Designing a minibinder against FliW

The target is the flagellar assembly protein FliW from Brevibacillus.

Target sequence: MIVDTANFGELNVKEEMTITFPDGILGFEELRQFAMLETDTNTLLWLQSLENANIAFPIICPFLLQDDYSFELDDVVLTKMDITSEDDVMVYSIVTIPEKIEDMTANLLAPLVVNNKNRLGQQIVLRDERYPLKHKILREGL

Starting binder sequence: GLEEILEDLEDYQFYELLVMRPRDGDEENPWSVVVRAFRLPEDGESLSDIDYKMKVERFPSREEAVNFMREVIEAIRNR

Folding the sequences together gives this model.
């Protein structure tokens, strides 16, 4: 599928690149179809809307930011995403990139959970004091 | 158990842990603790080069699974 994007130009999106978020993403609940894009960097990925060329979310694997990252997946989430096995699950955090790049943050409070078998995704909100909405990606002394 | 996980994941650096009750789980031990461990390649090239292992332990109750997950985290942090 050929998709026009504001930030990446024209892309040939293959089915294995796509992820459906049936409930959308917080603040963008109307957007459900995305493509996961790798860039030249090995740190950030991009979740590009297939429904709005102007909307893409930078995302990161949370293990790059924390020595450990842990939570429970409840039965409602497992059922909605048709997760049957532990192997199905992938986890990502949405990144916010402000004017100053050193102020970049990752949302560890509301990770994206993706079933890599059927390519369904869901953003869940953790009830865990350990994980902030704005976890600073770049450390002090920048 | 815990000793096996720590031994098998001795050289790993980053950890992602999940508690879940998968549909294909054991009827007597339906609660899983998933431990994913990641090791960045020495040349540090790309996400596709990341070495990772997954361990699963299963428990009869949520409380036991959560407690085990916490034990793993504590043991990892004390390495």
């Amino acid at each position: 599928m050929i998709v026009d994007t504001a930030n990446f130009g024209e892309l040939n999106v293959k089915e294995e690149m796509t992820i459906t978020f049936p409930d959308g993403i917080l603040g963008f609940e109307e957007l459900r179809q995305f493509a996961m894009l790798e860039t030249d960097t090995n740190t950030l990925l991009w979740l590009q809307s297939l429904e709005n060329a102007n909307i893409a979310f930078p995302i990161i694997c949370p293990f790059l930011l924390q020595d450990d990252y842990s939570f429970e997946l409840d039965d409602v989430v497992l059922t909605k995403m048709d997760i049957t096995s532990e192997d199905d699950v992938m986890v990502y955090s949405i990144v916010t990139i402000p004017e100053k790049i050193e102020d970049m943050t990752a949302n560890l409070l509301a990770p994206l959970v993706v079933n890599n078998k059927n390519r369904l995704g869901q953003q869940i909100v953790l009830r865990d004091e350990r994980y902030p909405l704005k976890h600073k990606i770049l450390r002090e002394g920048l | 158990g815990l000793e096996e996980i720590l031994e098998d994941l001795e050289d790993y650096q980053f950890y992602e842990l999940l508690v879940m009750r998968p549909r294909d789980g054991d009827e007597e031990n339906p609660w899983s603790v998933v431990v994913r461990a990641f090791r960045l390649p020495e040349d540090g090239e790309s996400l596709s080069d990341i070495d990772y292992k997954m361990k699963v332990e299963r428990f009869p109750s949520r409380e036991e699974a959560v407690n085990f997950m916490r034990e793993v985290i504590e043991a990892i942090r004390n390495r």

All structures here are computed, as is every verdict on whether a change strengthens, weakens or preserves binding.

What happens when Leu47, in a binder loop, changes to Met?

Result: Predicted binding is about the same, and the starting design remains the running best. Leucine rests against the target's Leu45, whereas methionine reaches its Asn42 and Leu64. One flexible, greasy side chain seems to serve as well as the other.

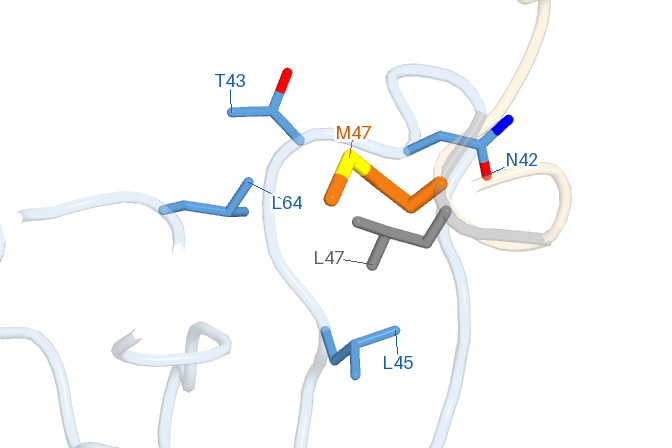
Leu47 to Met near the target's Asn42, Thr43, Leu45 and Leu64, with the old side chain gray, the new one orange and target residues blue. Here and below, any dashes link polar atoms that lie close in one sampled model; the description keeps to bonds found in a majority of the models.

How does the binder fare with Tyr15 to Ile, Val19 to Leu, Val34 to Ile and Arg58 to Glu?

Result: It is predicted to bind much more weakly, with no reliable placement on the target. Tyr15 and Val19, in the binder's first strand, had made backbone hydrogen bonds along the target's stretch from Asp67 to Leu73. Val34 and Arg58 had met the target's Glu86, so Glu58 may turn attraction into repulsion, though no single change can be blamed.

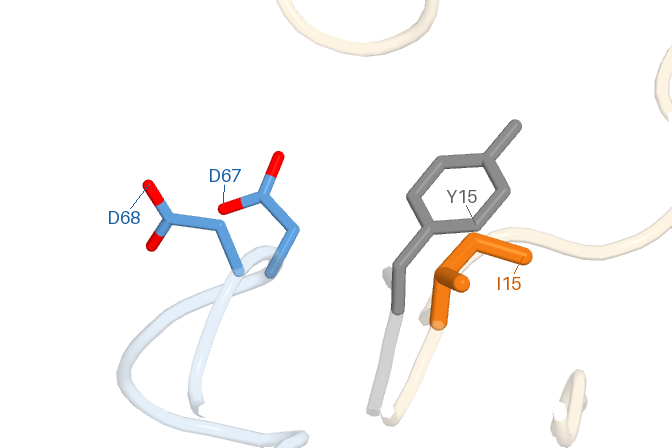
Tyr15 to Ile beside the target's Asp67 and Asp68.

What about Tyr15 to Phe, Ile50 to Val, Val56 to Ala and Arg77 to Gln in the binder?

Result: Predicted binding holds steady, and the changes are not kept. Phe15 preserves the backbone pairing, while the smaller Val50 and Ala56 still touch the target's Phe63 and Glu86, respectively. Helix residue 77 trades a salt bridge with the target's Asp68 for a hydrogen bond, but no longer puts a positive charge near its Arg130, which may compensate.

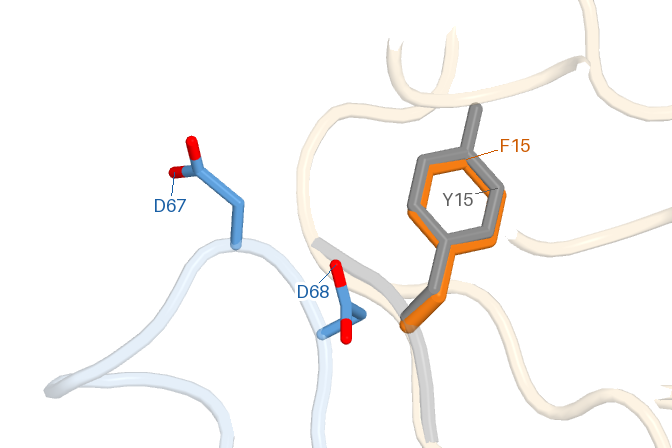
Tyr15 to Phe beside the target's Asp67 and Asp68.

What follows from changing the binder's Glu16 to Tyr, Leu17 to Asn, Asp24 to Pro and Glu45 to Arg?

Result: The variant is predicted to bind far more weakly, and its position is uncertain. Leu17 had paired with the target's Tyr69 and Phe71, and loop residue Asp24 with the backbone of its Thr84. Asparagine is a poor strand former and proline lacks a backbone NH, but their effects cannot be separated from the other changes.

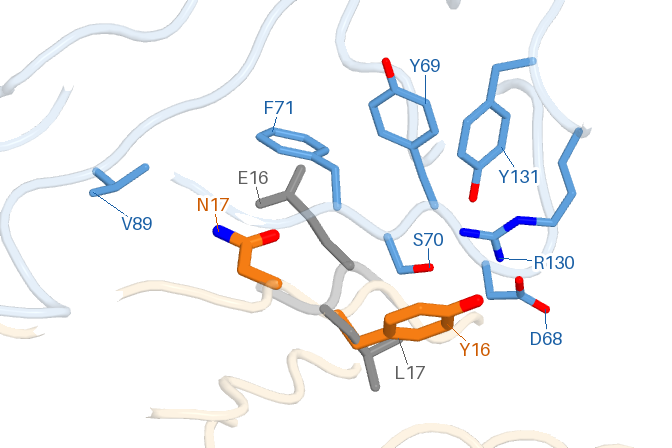
Leu17 to Asn and Glu16 to Tyr, overlaid on the earlier pose near the target's Tyr69, Ser70, Phe71 and Val89.

What does Tyr15 to Glu do alone in the binder's first strand?

Result: This variant is predicted to bind much more weakly. Residue 15 gives up the target's Asp67, Asp68 and Tyr69 for Cys61, and the binder's Leu17 also loses its bond to that Tyr69. A negative charge beside the target's aspartates plausibly pushes the strand out of place.

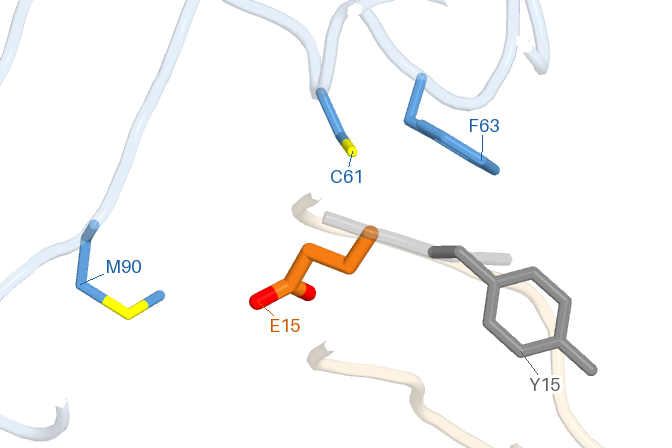
Tyr15 to Glu near the target's Cys61, Phe63 and Met90, with the old binder overlaid on the new pose.

Suppose the binder's Leu18, Arg23 and Leu47 each change to Gln, and Arg58 to Glu?

Result: The binder is predicted to bind more weakly. It adopts another pose, with Gln18 leaving the target's Phe71 and Val89 to bond to the backbone of Val95. Gln47 finds partners around the target's Asp74 and Val125, but the salt bridges to its Asp82 and Glu86 are gone. New hydrogen bonds need not make a better interface.

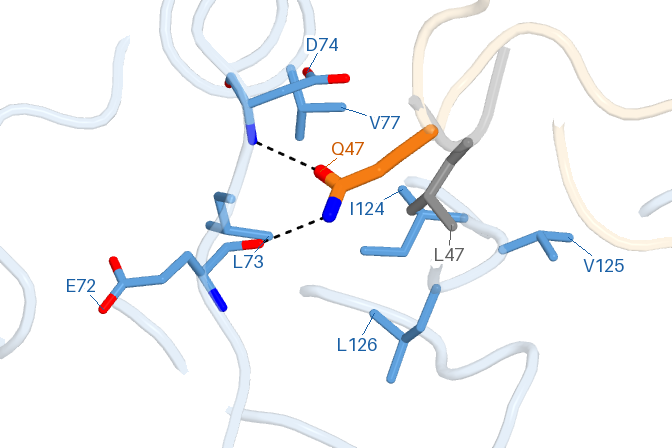
Leu47 to Gln near the target's Glu72, Leu73, Asp74, Ile124 and Val125, with the old binder overlaid on the new pose.

How do Tyr15 to Phe, Leu18 to Pro, Arg21 to Lys and Arg23 to Lys affect the binder?

Result: Together they give a variant predicted to bind far more weakly. Pro18 still meets the target's Phe71 but loses Val89, and proline tends to distort strands. The loop lysines keep their charge yet fail to reproduce the arginines' salt bridges to the target's Asp75 and Asp82.

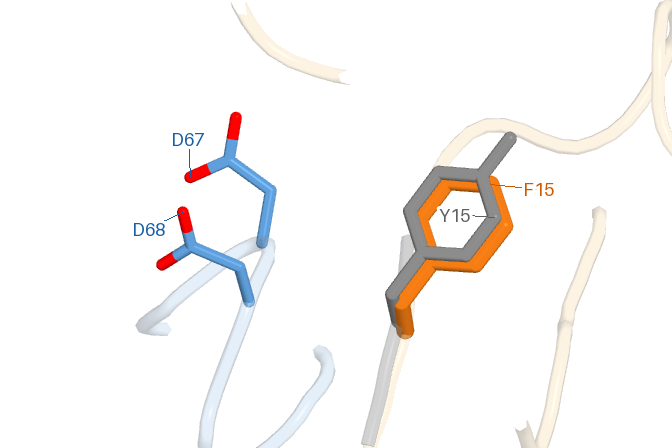
Tyr15 to Phe, shown with the target's Asp67 and Asp68.

What if Ser32, in the binder's second strand, changes to Leu?

Result: The variant is predicted to bind more tightly and becomes the running best, so Leu32 is carried forward. Serine's hydrogen bond to the target's Glu86 disappears, though leucine still lies against that residue. The nearby binder loop shifts, with Pro22 replacing Arg23 and Asp24 against the target's Thr84. Leucine may steady the strand, but the contacts do not clearly explain the gain.

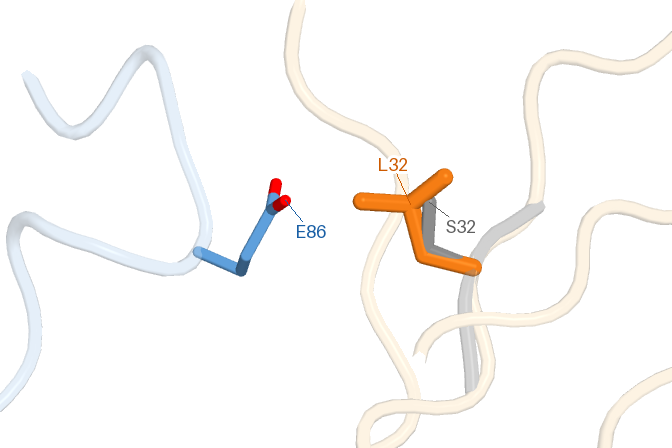
Ser32 to Leu beside the target's Glu86.

On this new background, what comes of changing the binder's Glu16 to Tyr?

Result: It is predicted to bind more weakly. Tyrosine keeps contact with the target's Val91 and adds a hydrogen bond to the backbone of its Val89. However, the binder's neighboring Tyr15 loses its backbone pairing, suggesting that the bulky ring is accommodated at the strand's expense.

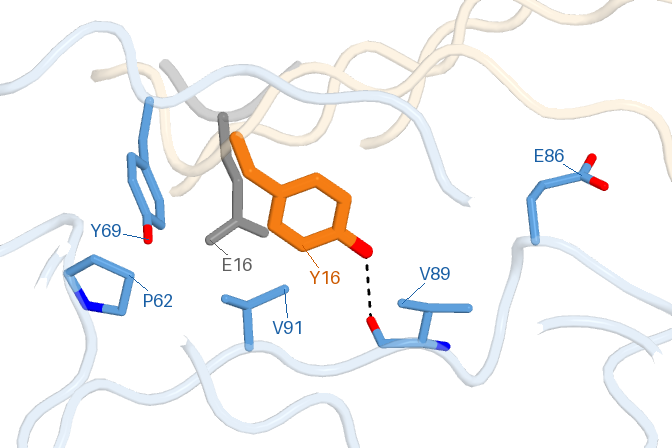
Glu16 to Tyr near the target's Tyr69, Val89 and Val91.

And Leu18 to Gln by itself, in the binder's first strand?

Result: The variant is predicted to bind much more weakly, and no dependable complex emerges. Leucine had nestled against the target's Phe71 and Val89. A polar amide probably suits that hydrophobic surface poorly.

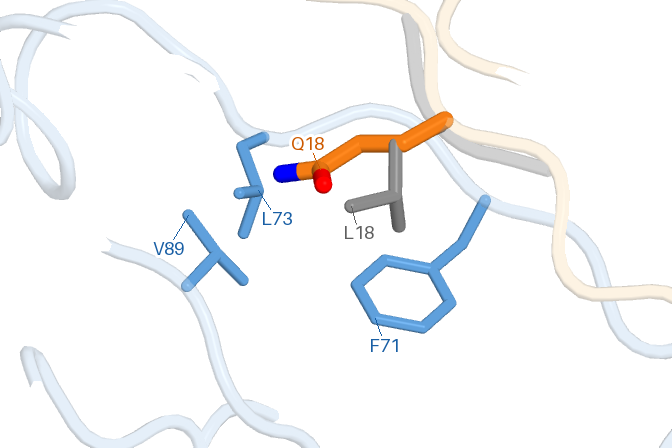
Leu18 to Gln, overlaid on the earlier pose near the target's Phe71, Leu73 and Val89.

What is the effect of Leu40 to Met in a binder loop?

Result: Predicted binding is essentially unchanged, and Leu40 stays. Leucine only grazes the target's Phe63 and Leu64, and methionine makes no lasting contact, so little seems to be at stake.

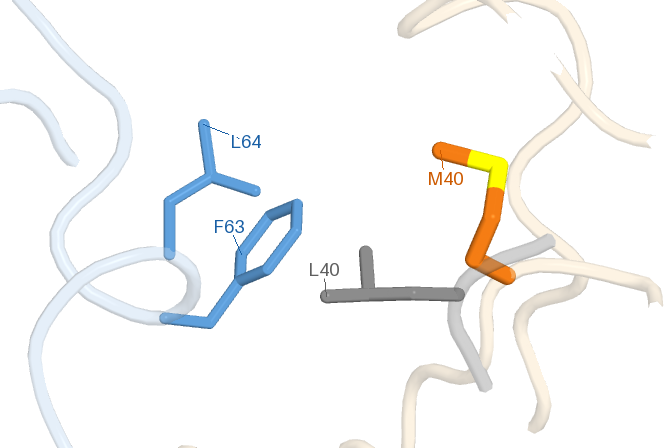
Leu40 to Met near the target's Phe63 and Leu64.

How does the binder respond to Phe38 to Ile, Leu40 to Phe, Glu45 to Asp and Leu47 to Thr?

Result: It is predicted to bind far more weakly. Ile38 still touches the target's Phe63 and Phe40 gains its Leu64, but Thr47 loses that leucine. Farther away, the binder's Ile50, Leu18 and Arg21 let go of the target's Phe63, Val89 and Asp75, respectively. Reshaping this hydrophobic cluster may unsettle the wider interface.

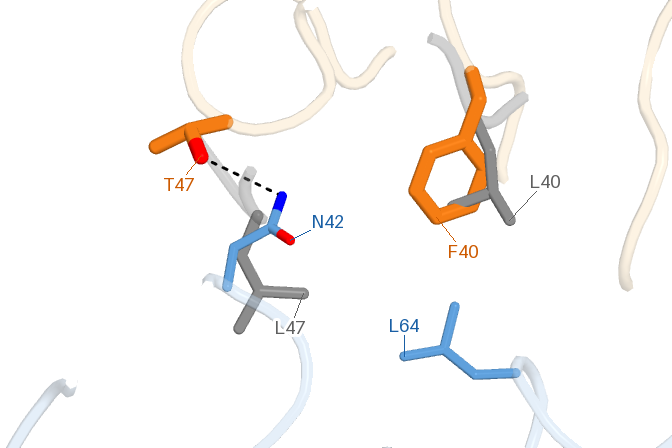
Leu47 to Thr and Leu40 to Phe near the target's Asn42 and Leu64, with the old binder overlaid on the new pose.

What happens with Leu17 to Phe in the binder's first strand?

Result: This one is predicted to bind more weakly. Phenylalanine keeps leucine's contacts and also reaches the target's Asp68. The binder's Tyr15 loses that aspartate and its bond to the target's Tyr69, so the new ring may crowd it.

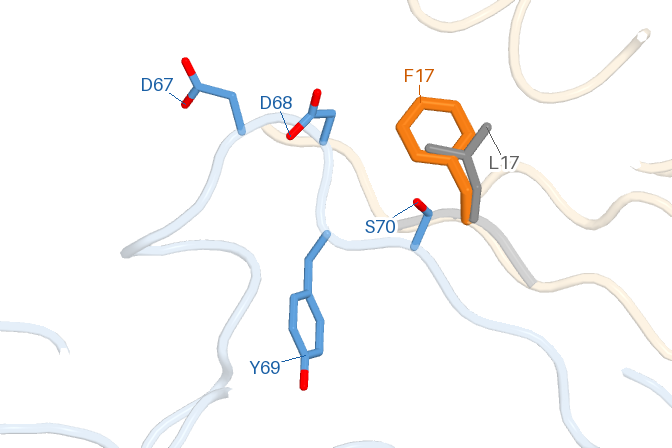
Leu17 to Phe near the target's Asp68, Tyr69 and Ser70.

What about changing the binder's Tyr15 to Trp?

Result: The variant is predicted to bind more weakly. Tryptophan keeps the same bonds to the target's Asp67 and Tyr69 and still lies against Asp68, leaving the decline unexplained by contacts.

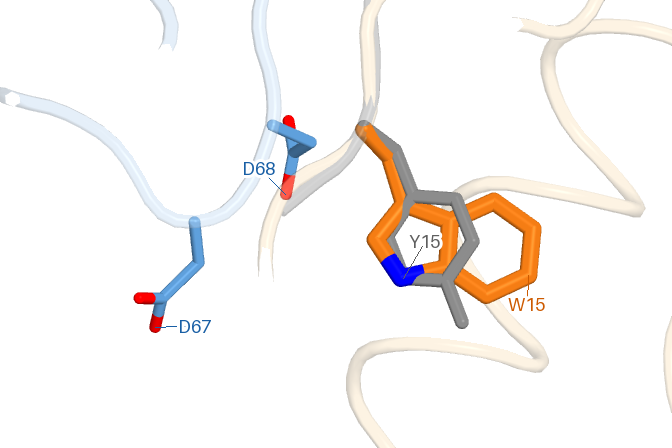
Tyr15 to Trp beside the target's Asp67 and Asp68.

What follows when Met20, at the end of the binder's first strand, changes to Thr?

Result: The binder is predicted to bind much more weakly and has no trustworthy docking position. Methionine had reached the target's Leu78 and Glu86. Short, polar threonine probably cannot fill that space.

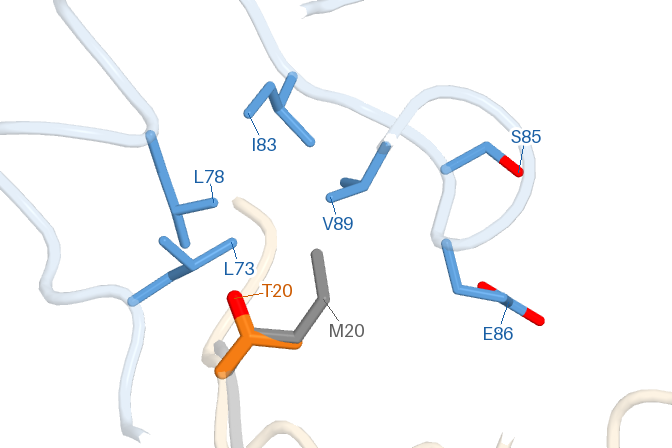
Met20 to Thr near the target's Leu73, Leu78, Ile83 and Glu86.

Suppose the binder takes Phe14 to Tyr, Arg21 to Lys, Arg23 to Glu and Leu47 to Arg?

Result: It is predicted to bind more weakly. Tyr14 stays against the target's Phe63, but the salt bridges to its Asp75 and Asp82 vanish, and Arg47 loses its Leu64. Both polar and hydrophobic losses may contribute.

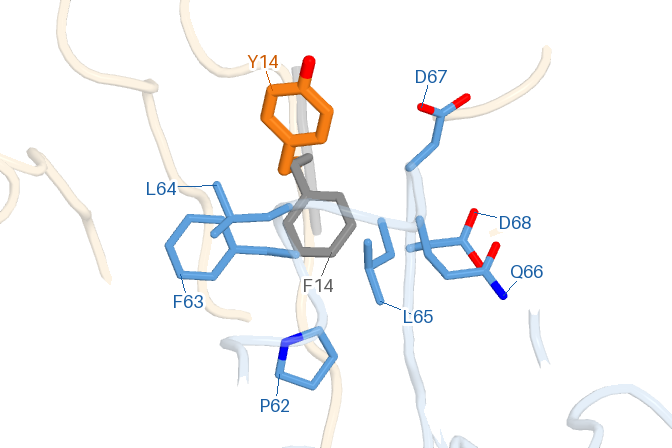
Phe14 to Tyr near the target's Phe63, Leu64 and Gln66.

How does the binder fare with Phe14 to Met, Met20 to Tyr, Arg23 to Ser and Trp31 to Tyr?

Result: The variant is predicted to bind far more weakly, with no settled placement. The original residues had met the target's Phe63, Leu78, Asp82 and, marginally, Glu72, in that order. Serine cannot form a salt bridge, and the hydroxyl of Tyr20 might be awkward to bury, but neither effect is isolated.

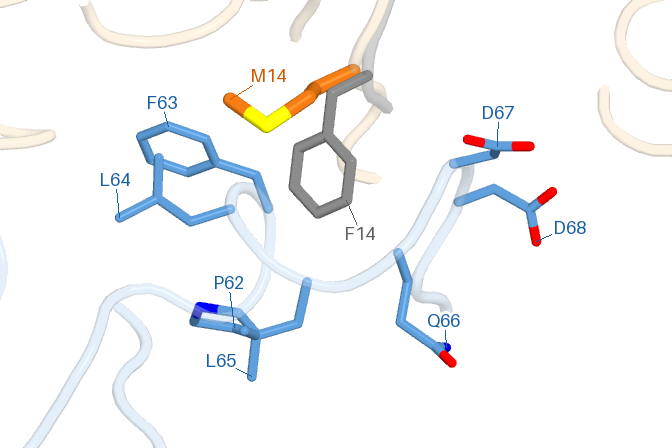
Phe14 to Met, overlaid on the earlier pose near the target's Phe63, Leu64 and Gln66.

What comes of Phe14 to Asn, Met20 to Phe, Glu42 to Pro and Met69 to Asn in the binder?

Result: The variant is predicted to bind more tightly and becomes the running best, keeping all these changes. Asn14 still touches the target's Phe63 and adds hydrogen bonds to the backbone there and at Gln66. Phe20 retains the target's Leu78 and Glu86 while reaching Leu73 and Ser85, apparently filling the site better. Helix residue Asn69 turns a simple contact with the target's Ser70 into a hydrogen bond, and residue 42 has no stable partner before or after. Credit belongs to the combination.

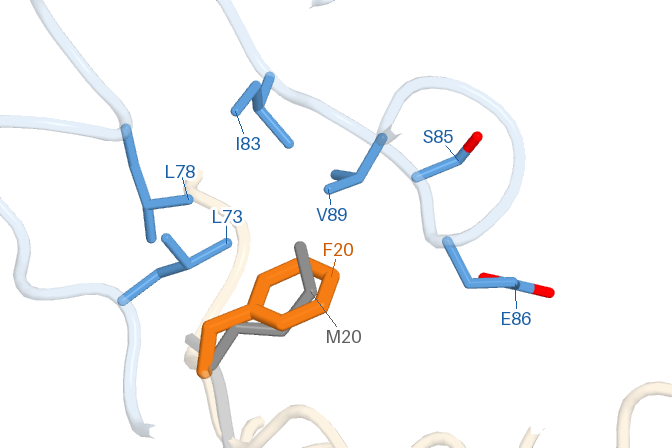
Met20 to Phe near the target's Leu73, Leu78, Ser85 and Glu86.

What if this binder then takes Glu16 to Gln, Arg21 to Glu, Arg36 to Gln and Asn69 to Gln?

Result: It is predicted to bind much more weakly. Gln16 moves from the target's Val91 to Phe63, and Glu21 forfeits the salt bridge to its Asp75. Gln36 loses arginine's hydrogen bonds to the backbone of the target's Glu86 and Val89, and Gln69 loses the bond to its Ser70. These polar contacts probably depend on both charge and reach.

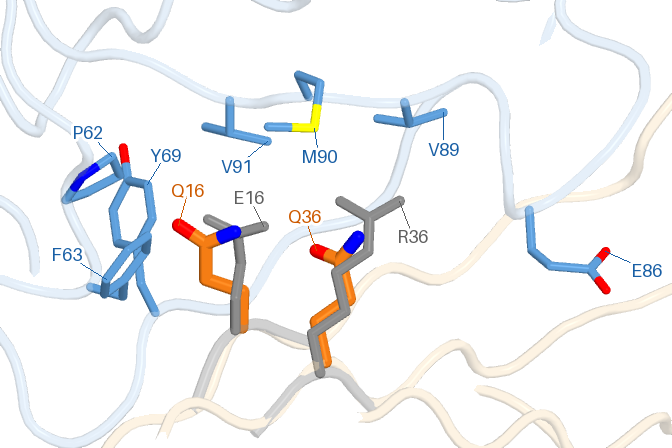
Glu16 to Gln and Arg36 to Gln near the target's Phe63, Glu86, Val89 and Val91.

The best design overall combines Ser32 to Leu with Phe14 to Asn, Met20 to Phe, Glu42 to Pro and Met69 to Asn. It is predicted to bind more tightly than the start, with a confidently modelled interface.

Final binder sequence: GLEEILEDLEDYQNYELLVFRPRDGDEENPWLVVVRAFRLPPDGESLSDIDYKMKVERFPSREEAVNFNREVIEAIRNR

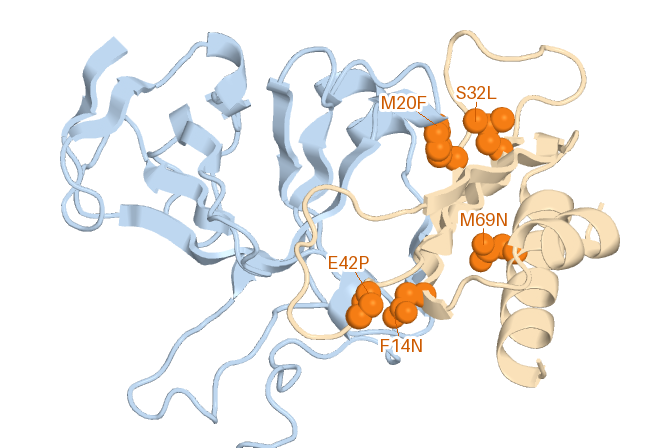
The final complex, with the target pale blue, the binder pale orange and side chains that differ from the start as orange spheres.

Against FliW, the predictions favor a binder strand whose residues 15, 17 and 19 pair with the target backbone from Asp67 to Leu73. On that strand they favor Tyr or perhaps Phe at 15, Leu at 18 against the target's Phe71 and Val89, and a large nonpolar residue at 20, Met or Phe, against its Leu78. Leu is preferred to Ser at binder position 32.

Around this core, the best design covers the target's Phe63 and Leu64 with hydrophobic residues at 38, 40, 47 and 50. Its Arg21, Arg23 and Arg62 meet the target's Asp75, Asp82 and Glu72, while Arg36, Asn14 and Asn69 supply hydrogen bonds, although none of these polar residues was tested alone. The predictions argue against Glu or Trp at binder position 15, Tyr at 16, Phe at 17, Gln at 18 and Thr at 20, and, less directly, against giving up the arginines at 21, 23 and 36.